# Mutating a nanobody against a viral sulfhydryl oxidase

Our target is the sulfhydryl oxidase from Klosneuvirinae.

Target sequence: MRPEVWGPHAWIFLHSITMNYPDKPSNQDKKEMKDFFSSLKYVLPCDKCSKNLQKHMIKYPLTDNVLSSRDSLIRWLIDIHNEVNRDNNKPIYSYSTAKNKLENLYK

Starting nanobody, numbered sequentially rather than by an antibody scheme: QVQLVESGGGSVQAGGSLRLSCAASGKLDFFDVLGWFRQAPGKEREGVAALLPFFGGTYYADSVKGRFTVSLDNAKNTVYLQMNSLKPEDTALYYCAAGDNTGLKFLDANGYYYWGQGTQVTVSA

Predicted complex (target, then binder):
């Protein structure tokens, strides 16, 4: 299925999920978030997109440190998003700039 | 302060194509949203197309969906509007704009704070 149809909406949705993650997550919060992103990389409606997400998650693994706070999870997804944008000759951003763009969506 | 300059306007017969360009004095990917607006004589300015540089999303007015394509060439720091299957009702002054869009209304002028002076598009029957 064409990524240009669903991809931008999926990014807004996924980043919103990370922005809602607890700052002090419980063990159950960590497990649920890990299970979510671990499954996501196999179910994207584009085989190439799924394989690319798997590749980028090897470079930027979803570790216990990443899952330890909201800020670290937001940073992780921005790193993943920047790698996808790099592959597609789209703009990439520092953490602070990307986070500001995310916050502007909800102002 | 960013200056936006549109080019590529002109006259074309119905069914024809034009490609508008918008060059900028500062980095366009700084902005949350880049847009094209148009204003026909005696009408209110309306949003035509928008692009979100980070998210990659594009948004179109219903009247142009499937005929117009907005794109960003980040290397050239230029945003484009490819206009195909042009109709006389597409005749207008076309503006490039950049801003921070709050509330996810990407075709609403209120989110845009830098504007070009416009380029005329005229479509003959």
């Amino acid at each position: 299925m064409r990524p240009e149809v669903w991809g931008p909406h999926a990014w807004i949705f996924l980043h919103s999920i990370t922005m809602n993650y607890p700052d002090k997550p419980s063990n159950q919060d960590k497990k649920e978030m890990k299970d979510f992103f671990s499954s996501l990389k196999y179910v994207l409606p584009c085989d190439k997109c799924s394989k690319n997400l798997q590749k980028h998650m090897i470079k930027y693994p979803l570790t216990d440190n990443v899952l330890s706070s909201r800020d670290s999870l937001i940073r992780w997804l921005i790193d993943i998003h920047n790698e996808v944008n790099r592959d597609n000759n789209k703009p990439i951003y520092s953490y602070s700039t990307a986070k500001n763009k995310l916050e502007n969506l909800y102002k | 302060q960013v200056q936006l300059v549109e080019s590529g306007g002109g006259s074309v017969q119905a069914g024809g194509s034009l490609r508008l360009s918008c060059a900028a004095s500062g980095k366009l990917d700084f902005f949350d949203v880049l847009g094209w607006f148009r204003q026909a004589p005696g009408k209110e300015r309306e949003g035509v197309a928008a692009l979100l540089p980070f998210f990659g999303g594009t948004y179109y007015a219903d009247s142009v969906k499937g005929r117009f394509t907005v794109s960003l060439d980040n290397a050239k720091n230029t945003v484009y509007l490819q206009m195909n299957s042009l109709k006389p009702e597409d005749t207008a002054l076309y503006y490039c704009a950049a801003g921070d869009n709050t509330g996810l209304k990407f075709l609403d002028a209120n989110g845009y704070y830098y504007w070009g002076q416009g380029t005329q598009v005229t479509v003959s029957a």

Every structure and every effect on binding that we discuss is computed, not measured.

## 1. F54H and F55L

We begin with F54H and F55L, and predicted affinity drops sharply. In the parent sequence, Phe54 of CDR2 lies against the target's His81, Tyr93, Ala98, Lys101 and Leu102, while its neighbor Phe55 meets target Trp11, Ile12, Leu102 and Leu105. The candidate has no reliable placement. Polar histidine and smaller leucine may together fill this largely hydrophobic surface poorly.

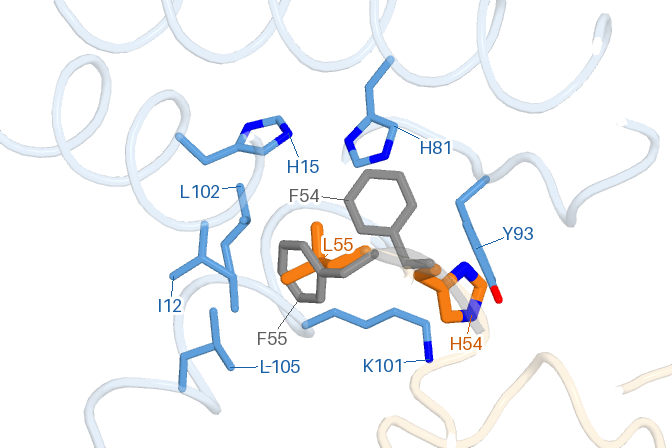
F54H and F55L near target Ile12, His81 and Tyr93, with old side chains gray, new ones orange and target residues blue. Dashes in these pictures mark polar contacts in a single prediction; the text goes by what most predictions agree on, which may be fewer bonds.

## 2. P53V and Y59R

P53V with Y59R leaves the nanobody a weaker predicted binder. In CDR2, Pro53 only grazes target Asn85, Pro91 and Tyr93, and Tyr59 rests on target His9. The new contacts are uncertain, but losing either proline's rigidity or tyrosine's flat ring could matter.

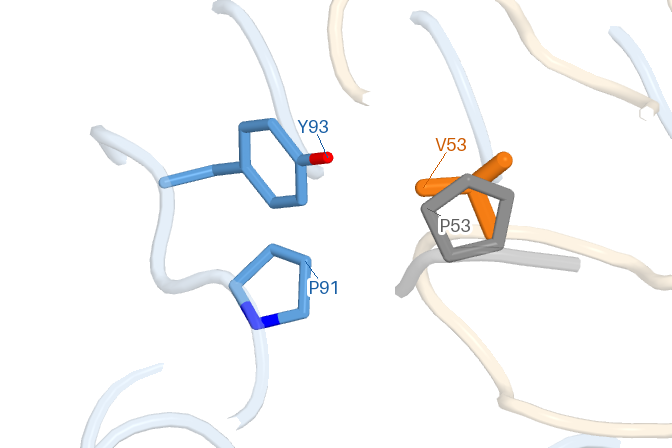
P53V beside target Pro91 and Tyr93.

## 3. G56K and G103A

The G56K, G103A candidate shows greatly reduced binding in the prediction. Our Gly56 brushes target Pro8 and Lys90, and Gly103 in CDR3 brushes target Leu105 and Lys107. No convincing complex forms after the change. Perhaps the loops need glycine's flexibility, or target Lys90 repels the new lysine.

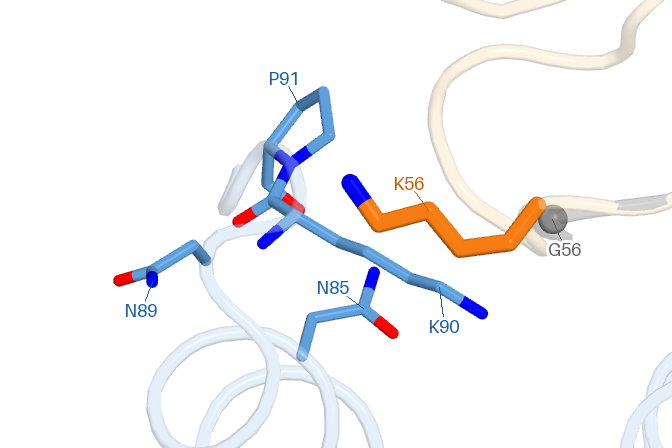
G56K near target Asn85, Lys90 and Pro91.

## 4. D32Y, Y59H and D100Y

Next come D32Y, Y59H and D100Y, and computed affinity worsens. Asp32 in CDR1 makes a salt bridge to target Lys101 and a hydrogen bond to target Asn104, which our Asp100 also skims. Bulky tyrosines may crowd that spot, while Y59H alters the ring facing target His9. Without a dependable pose, we cannot say which matters.

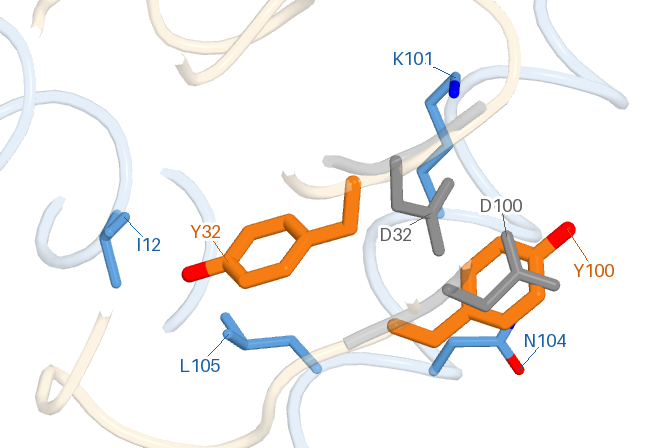
D32Y and D100Y with target Lys101, Asn104 and Leu105.

## 5. P53N, F54Y and N101S

P53N, F54Y and N101S leave us with a much weaker predicted binder. Our Pro53 and Asn101 touch the target only lightly, but Phe54 is closely surrounded, its backbone hydrogen-bonded to target His81 and Asn85. Even an added hydroxyl may be unwelcome there, though the candidate's placement is too uncertain to tell.

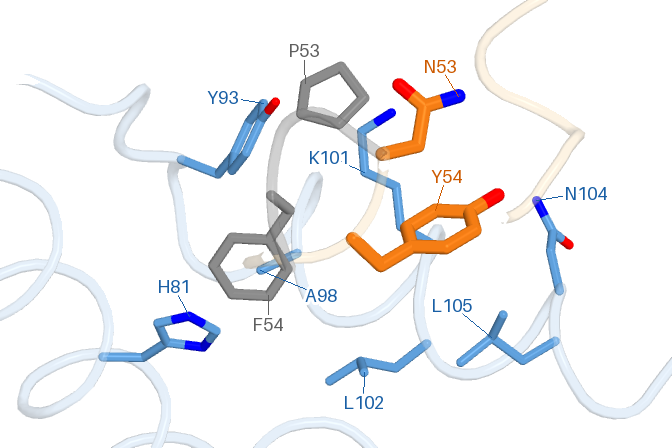
F54Y and P53N with target His81, Tyr93 and Ala98.

## 6. F55S and G56D

The F55S, G56D candidate shows far poorer modelled binding, with no settled pose. Serine probably cannot cover target Trp11, Ile12, Leu102 and Leu105 as our Phe55 does, and aspartate adds a charge right beside that nonpolar patch.

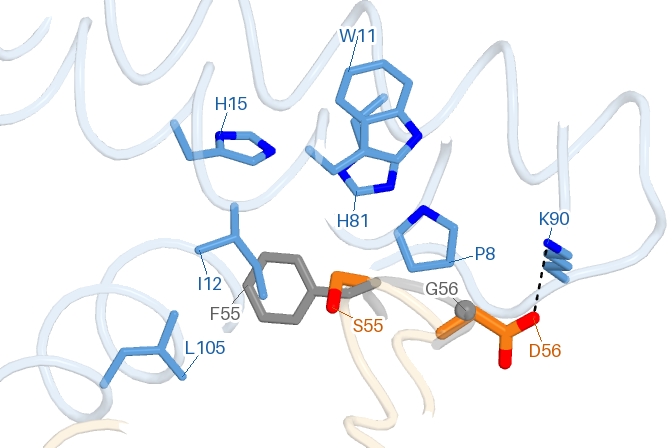
F55S and G56D near target Pro8, Trp11 and Ile12.

## 7. D32E, F54L and Y59I

Now take D32E, F54L and Y59I: expected affinity falls steeply. Glutamate lengthens the side chain paired with target Lys101, leucine removes the ring against target His81 and Tyr93, and isoleucine removes the ring against target His9. The new contacts are unresolved, but keeping charge and hydrophobic character seems insufficient when shape changes.

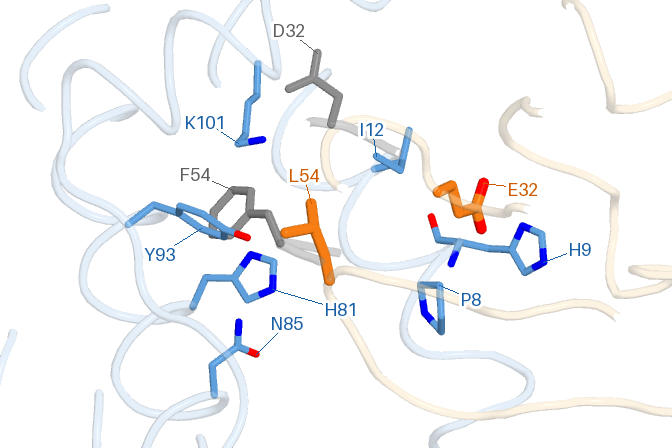
F54L and D32E with target His81, Tyr93 and Lys101.

## 8. D29S and T102V

D29S and T102V leave the nanobody about as good a predicted binder, so the parent sequence stays. Our Ser29 keeps aspartate's contact with target Pro91 and backbone hydrogen bond to Tyr93, but loses the packing on Tyr93 and the bond to Lys101. In CDR3, Val102 lets go of target Lys107, while our Asn101 gains target Leu105, possibly compensating.

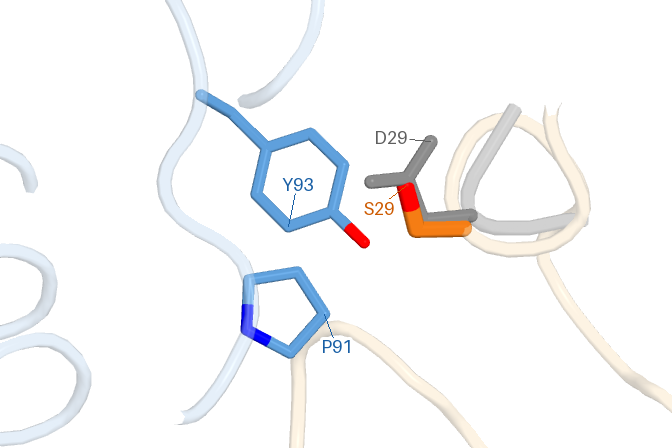
D29S beside target Pro91 and Tyr93.

## 9. G99S and N101T

The G99S, N101T candidate shows essentially unchanged predicted binding. Binder position 99 has no lasting contact either way. Our Thr101 packs against target Asn104, which asparagine only brushes, and hydrogen-bonds to its backbone; our Asp100 gains a backbone bond to that residue too. The extra contacts bring no evident benefit, and we keep the starting sequence.

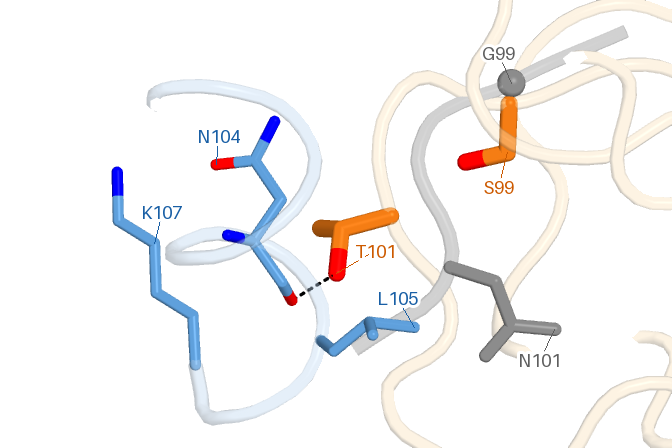
N101T and G99S with target Asn104, Leu105 and Lys107.

## 10. F54R and G56E

With F54R and G56E, computed affinity is far worse. Charged arginine replaces the ring nestled among target His81, Tyr93 and Leu102, and glutamate replaces the glycine near target Pro8. The candidate finds no clear fit, plausibly because burying charge here is costly.

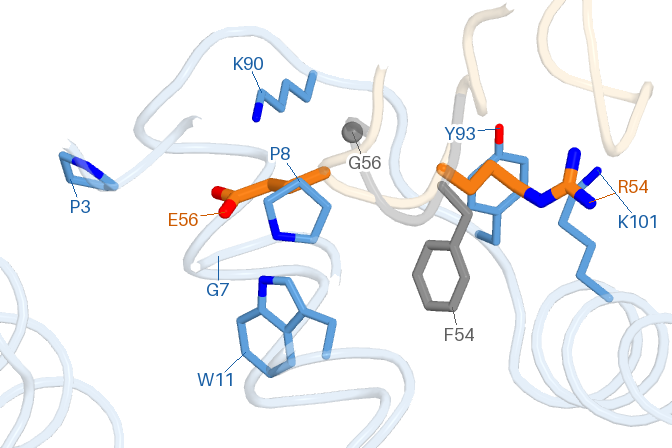
F54R and G56E near target Pro8, Lys90 and Tyr93.

## 11. F55I and D100K

F55I and D100K make the nanobody a stronger predicted binder, and we carry both forward. Our Ile55 keeps target Ile12 and Leu105, trading Trp11 and Leu102 for Pro8, so this patch apparently accepts a branched hydrophobe. Our Lys100 brushes target Asn100 as well as Asn104. Meanwhile CDR1 loses its contact with target Pro91 and backbone bonds to Tyr93 and Lys101. The contacts do not clearly explain the gain.

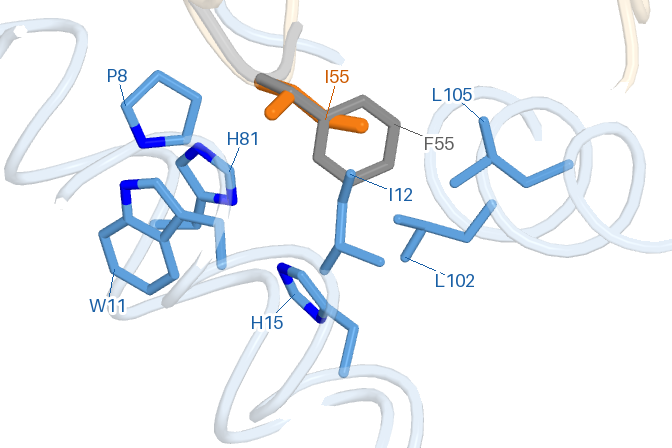
F55I among target Pro8, Ile12 and Leu105.

## 12. I55E and L104I

The I55E, L104I candidate shows severely reduced modelled binding and cannot be placed with confidence. Our Leu104 only grazes target Leu105, so I suspect the glutamate, which would put a carboxylate against nonpolar target Pro8, Ile12 and Leu105.

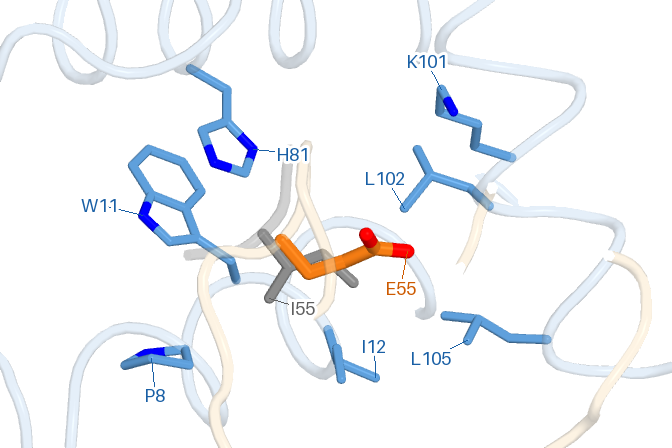
I55E facing target Pro8, Ile12 and Leu105.

## 13. D29S, D32N and I55Y

We turn to D29S, D32N and I55Y, and predicted affinity worsens greatly. In the parent sequence, Asp29 and Asp32 both engage target Lys101, and our Ile55 sits on the patch around target Ile12. The candidate removes both charges and enlarges that side chain. With no trustworthy pose, we cannot blame any single mutation.

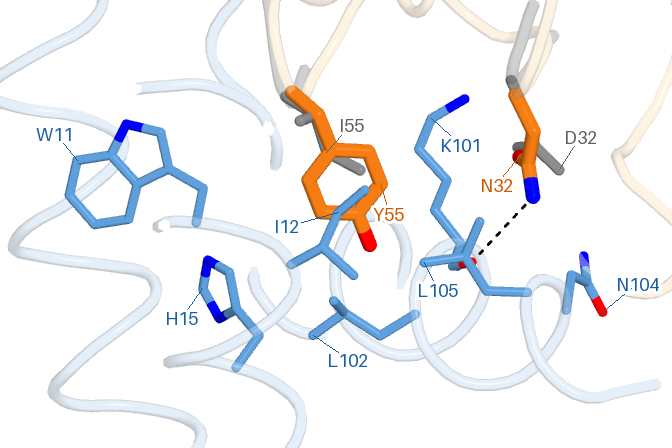
I55Y and D32N with target Ile12, Lys101 and Asn104.

## 14. F30L, F31I and I55Y

F30L, F31I and I55Y give a stronger predicted binder, our new parent sequence. In CDR1, Leu30 still skims target Lys101, and our Ile31 keeps the backbone bond to it. Our Tyr55 holds target Ile12 and Leu105, leaves Pro8, and reaches His81 and Leu102. Our Phe54 gives up target Leu102, and framework Asn74 gains target Lys90. The ring may cover the patch better, but the previous candidate also carries I55Y, so the accompanying mutations matter.

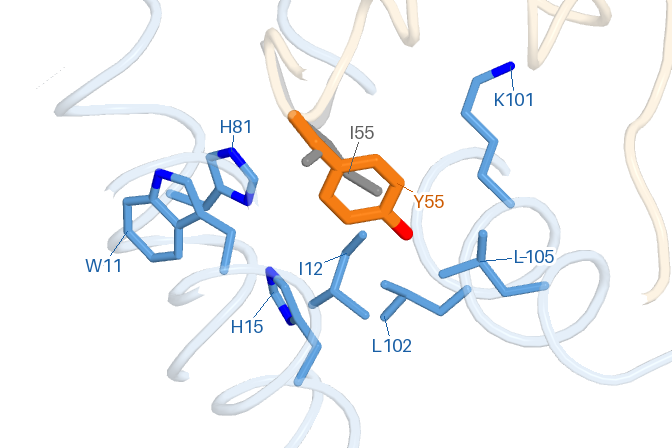
I55Y among target Ile12, His81, Leu102 and Leu105.

## 15. L52M and L104R

The L52M, L104R candidate shows much weaker computed binding. Our Leu104 now rests on target Leu105, and arginine loses that contact, as does our Phe106. The backbone bond from our Gly103 to target Lys107 goes too, and our Tyr55 leaves target His81. In return, our Met52 merely brushes target Leu105 and our Pro53 gains target Pro91. Arginine probably disrupts a small hydrophobic cluster in CDR3.

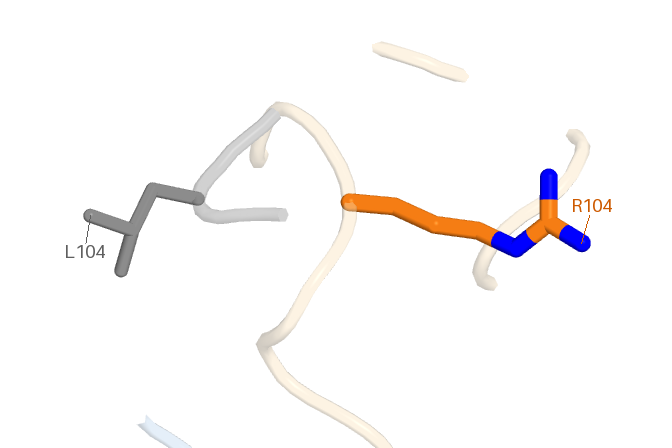
L104R on the nanobody, with no target residue near enough to draw.

## 16. D32L and Y55N

For D32L and Y55N, expected affinity falls a long way, and no definite pose emerges. Leucine cannot make our Asp32's polar bonds to target Lys101 and Asn104. Asparagine is probably too small and polar to replace our Tyr55 against target Ile12, Leu102 and Leu105.

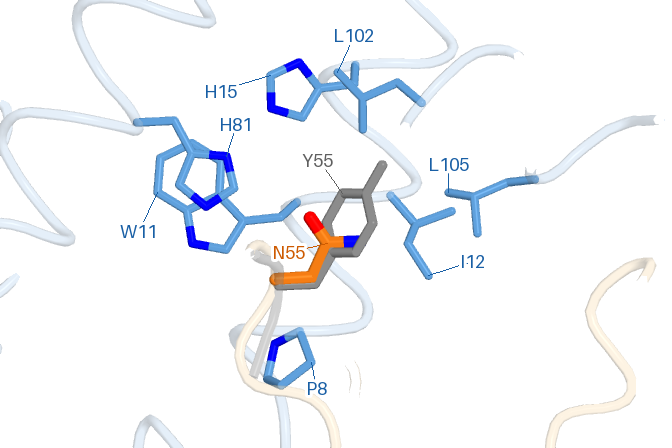
Y55N near target Ile12, Leu102 and Leu105.

## 17. D32N and T102P

D32N and T102P leave the nanobody a far stronger predicted binder, and both join the parent sequence. Our Asn32 gives up the salt bridge to target Lys101 and the bond to Asn104. Instead it hydrogen-bonds to the backbone of target Lys101 and packs against that residue and Leu105. Our Pro102 loses threonine's contact with target Lys107 and just grazes Leu105.

Elsewhere, our Leu28 takes over from Asp29 in making a backbone bond to target Lys101, and our Asp29 bonds to target Asn100. Our Tyr55 and Leu72 lose target His81 and Pro91, respectively. CDR1 may sit better, and proline may stiffen CDR3, but D32N also appears in candidate 13, so credit belongs to the pair in this setting.

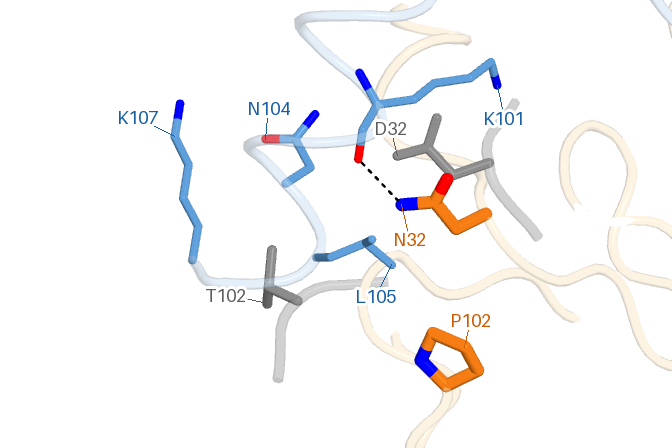
D32N and T102P with target Lys101, Leu105 and Lys107.

## 18. D29F and Y55R

The D29F, Y55R candidate shows drastically reduced predicted binding, with no credible placement. Phenylalanine cannot supply our Asp29's hydrogen bond to target Asn100. Arginine brings charge to where our Tyr55 covers target Pro8, Trp11, Ile12, Leu102 and Leu105, which is likely a poor match.

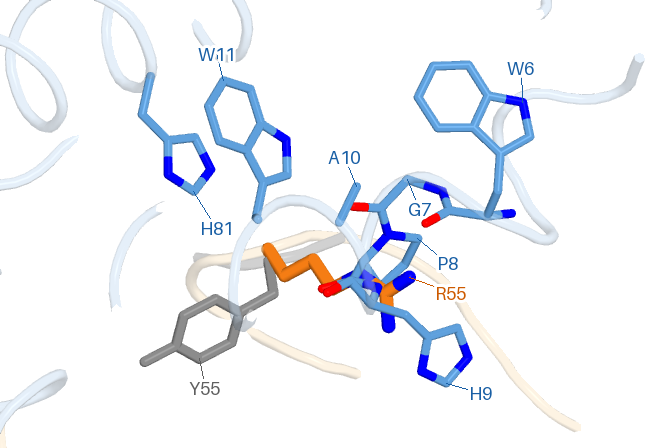
Y55R near target Pro8, Trp11 and His81.

## What this target wants

Candidate 17 is best overall, with far better predicted binding than the start. It carries F30L, F31I, D32N, F55Y, D100K and T102P.

Final sequence: QVQLVESGGGSVQAGGSLRLSCAASGKLDLINVLGWFRQAPGKEREGVAALLPFYGGTYYADSVKGRFTVSLDNAKNTVYLQMNSLKPEDTALYYCAAGKNPGLKFLDANGYYYWGQGTQVTVSA

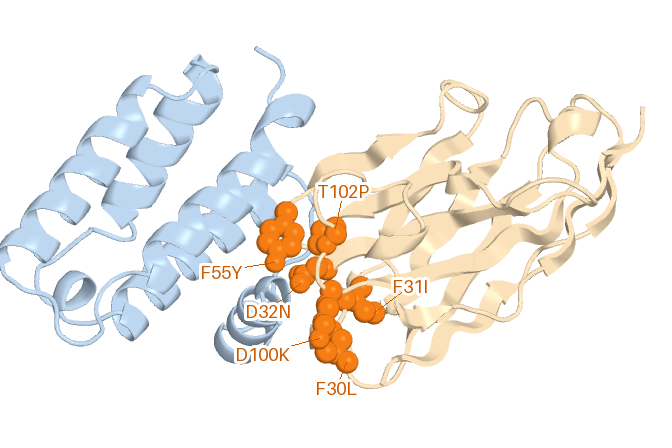
The final complex, with the target pale blue, the nanobody pale orange and side chains that differ from the start as orange spheres.

The predictions favor a hydrophobic center in CDR2. Phe54 lies against target His81, Tyr93 and Ala98, its backbone bonded to target His81 and Asn85. Every candidate replacing it fares far worse, though always alongside other mutations. Binder position 55 suits phenylalanine, isoleucine or tyrosine against target Ile12 and Leu105.

Around that center, they favor hydrogen bonds from CDR1 to the target helix bearing Asn100, Lys101 and Asn104. These come from the backbone at binder positions 28, 29 and 31, and from short polar side chains at 29 and 32; a salt bridge is optional. Further support comes from framework Asn74 on target Pro91 and Tyr93, and from CDR3's Lys100, Asn101 and Phe106 on the target's C-terminal end and His9.

They disfavor charged or small polar residues at binder position 55. Less certainly, since the mutations come in groups, they also disfavor charge at binder positions 56 and 104, bulky hydrophobes at 32, and replacing our Pro53 or Tyr59.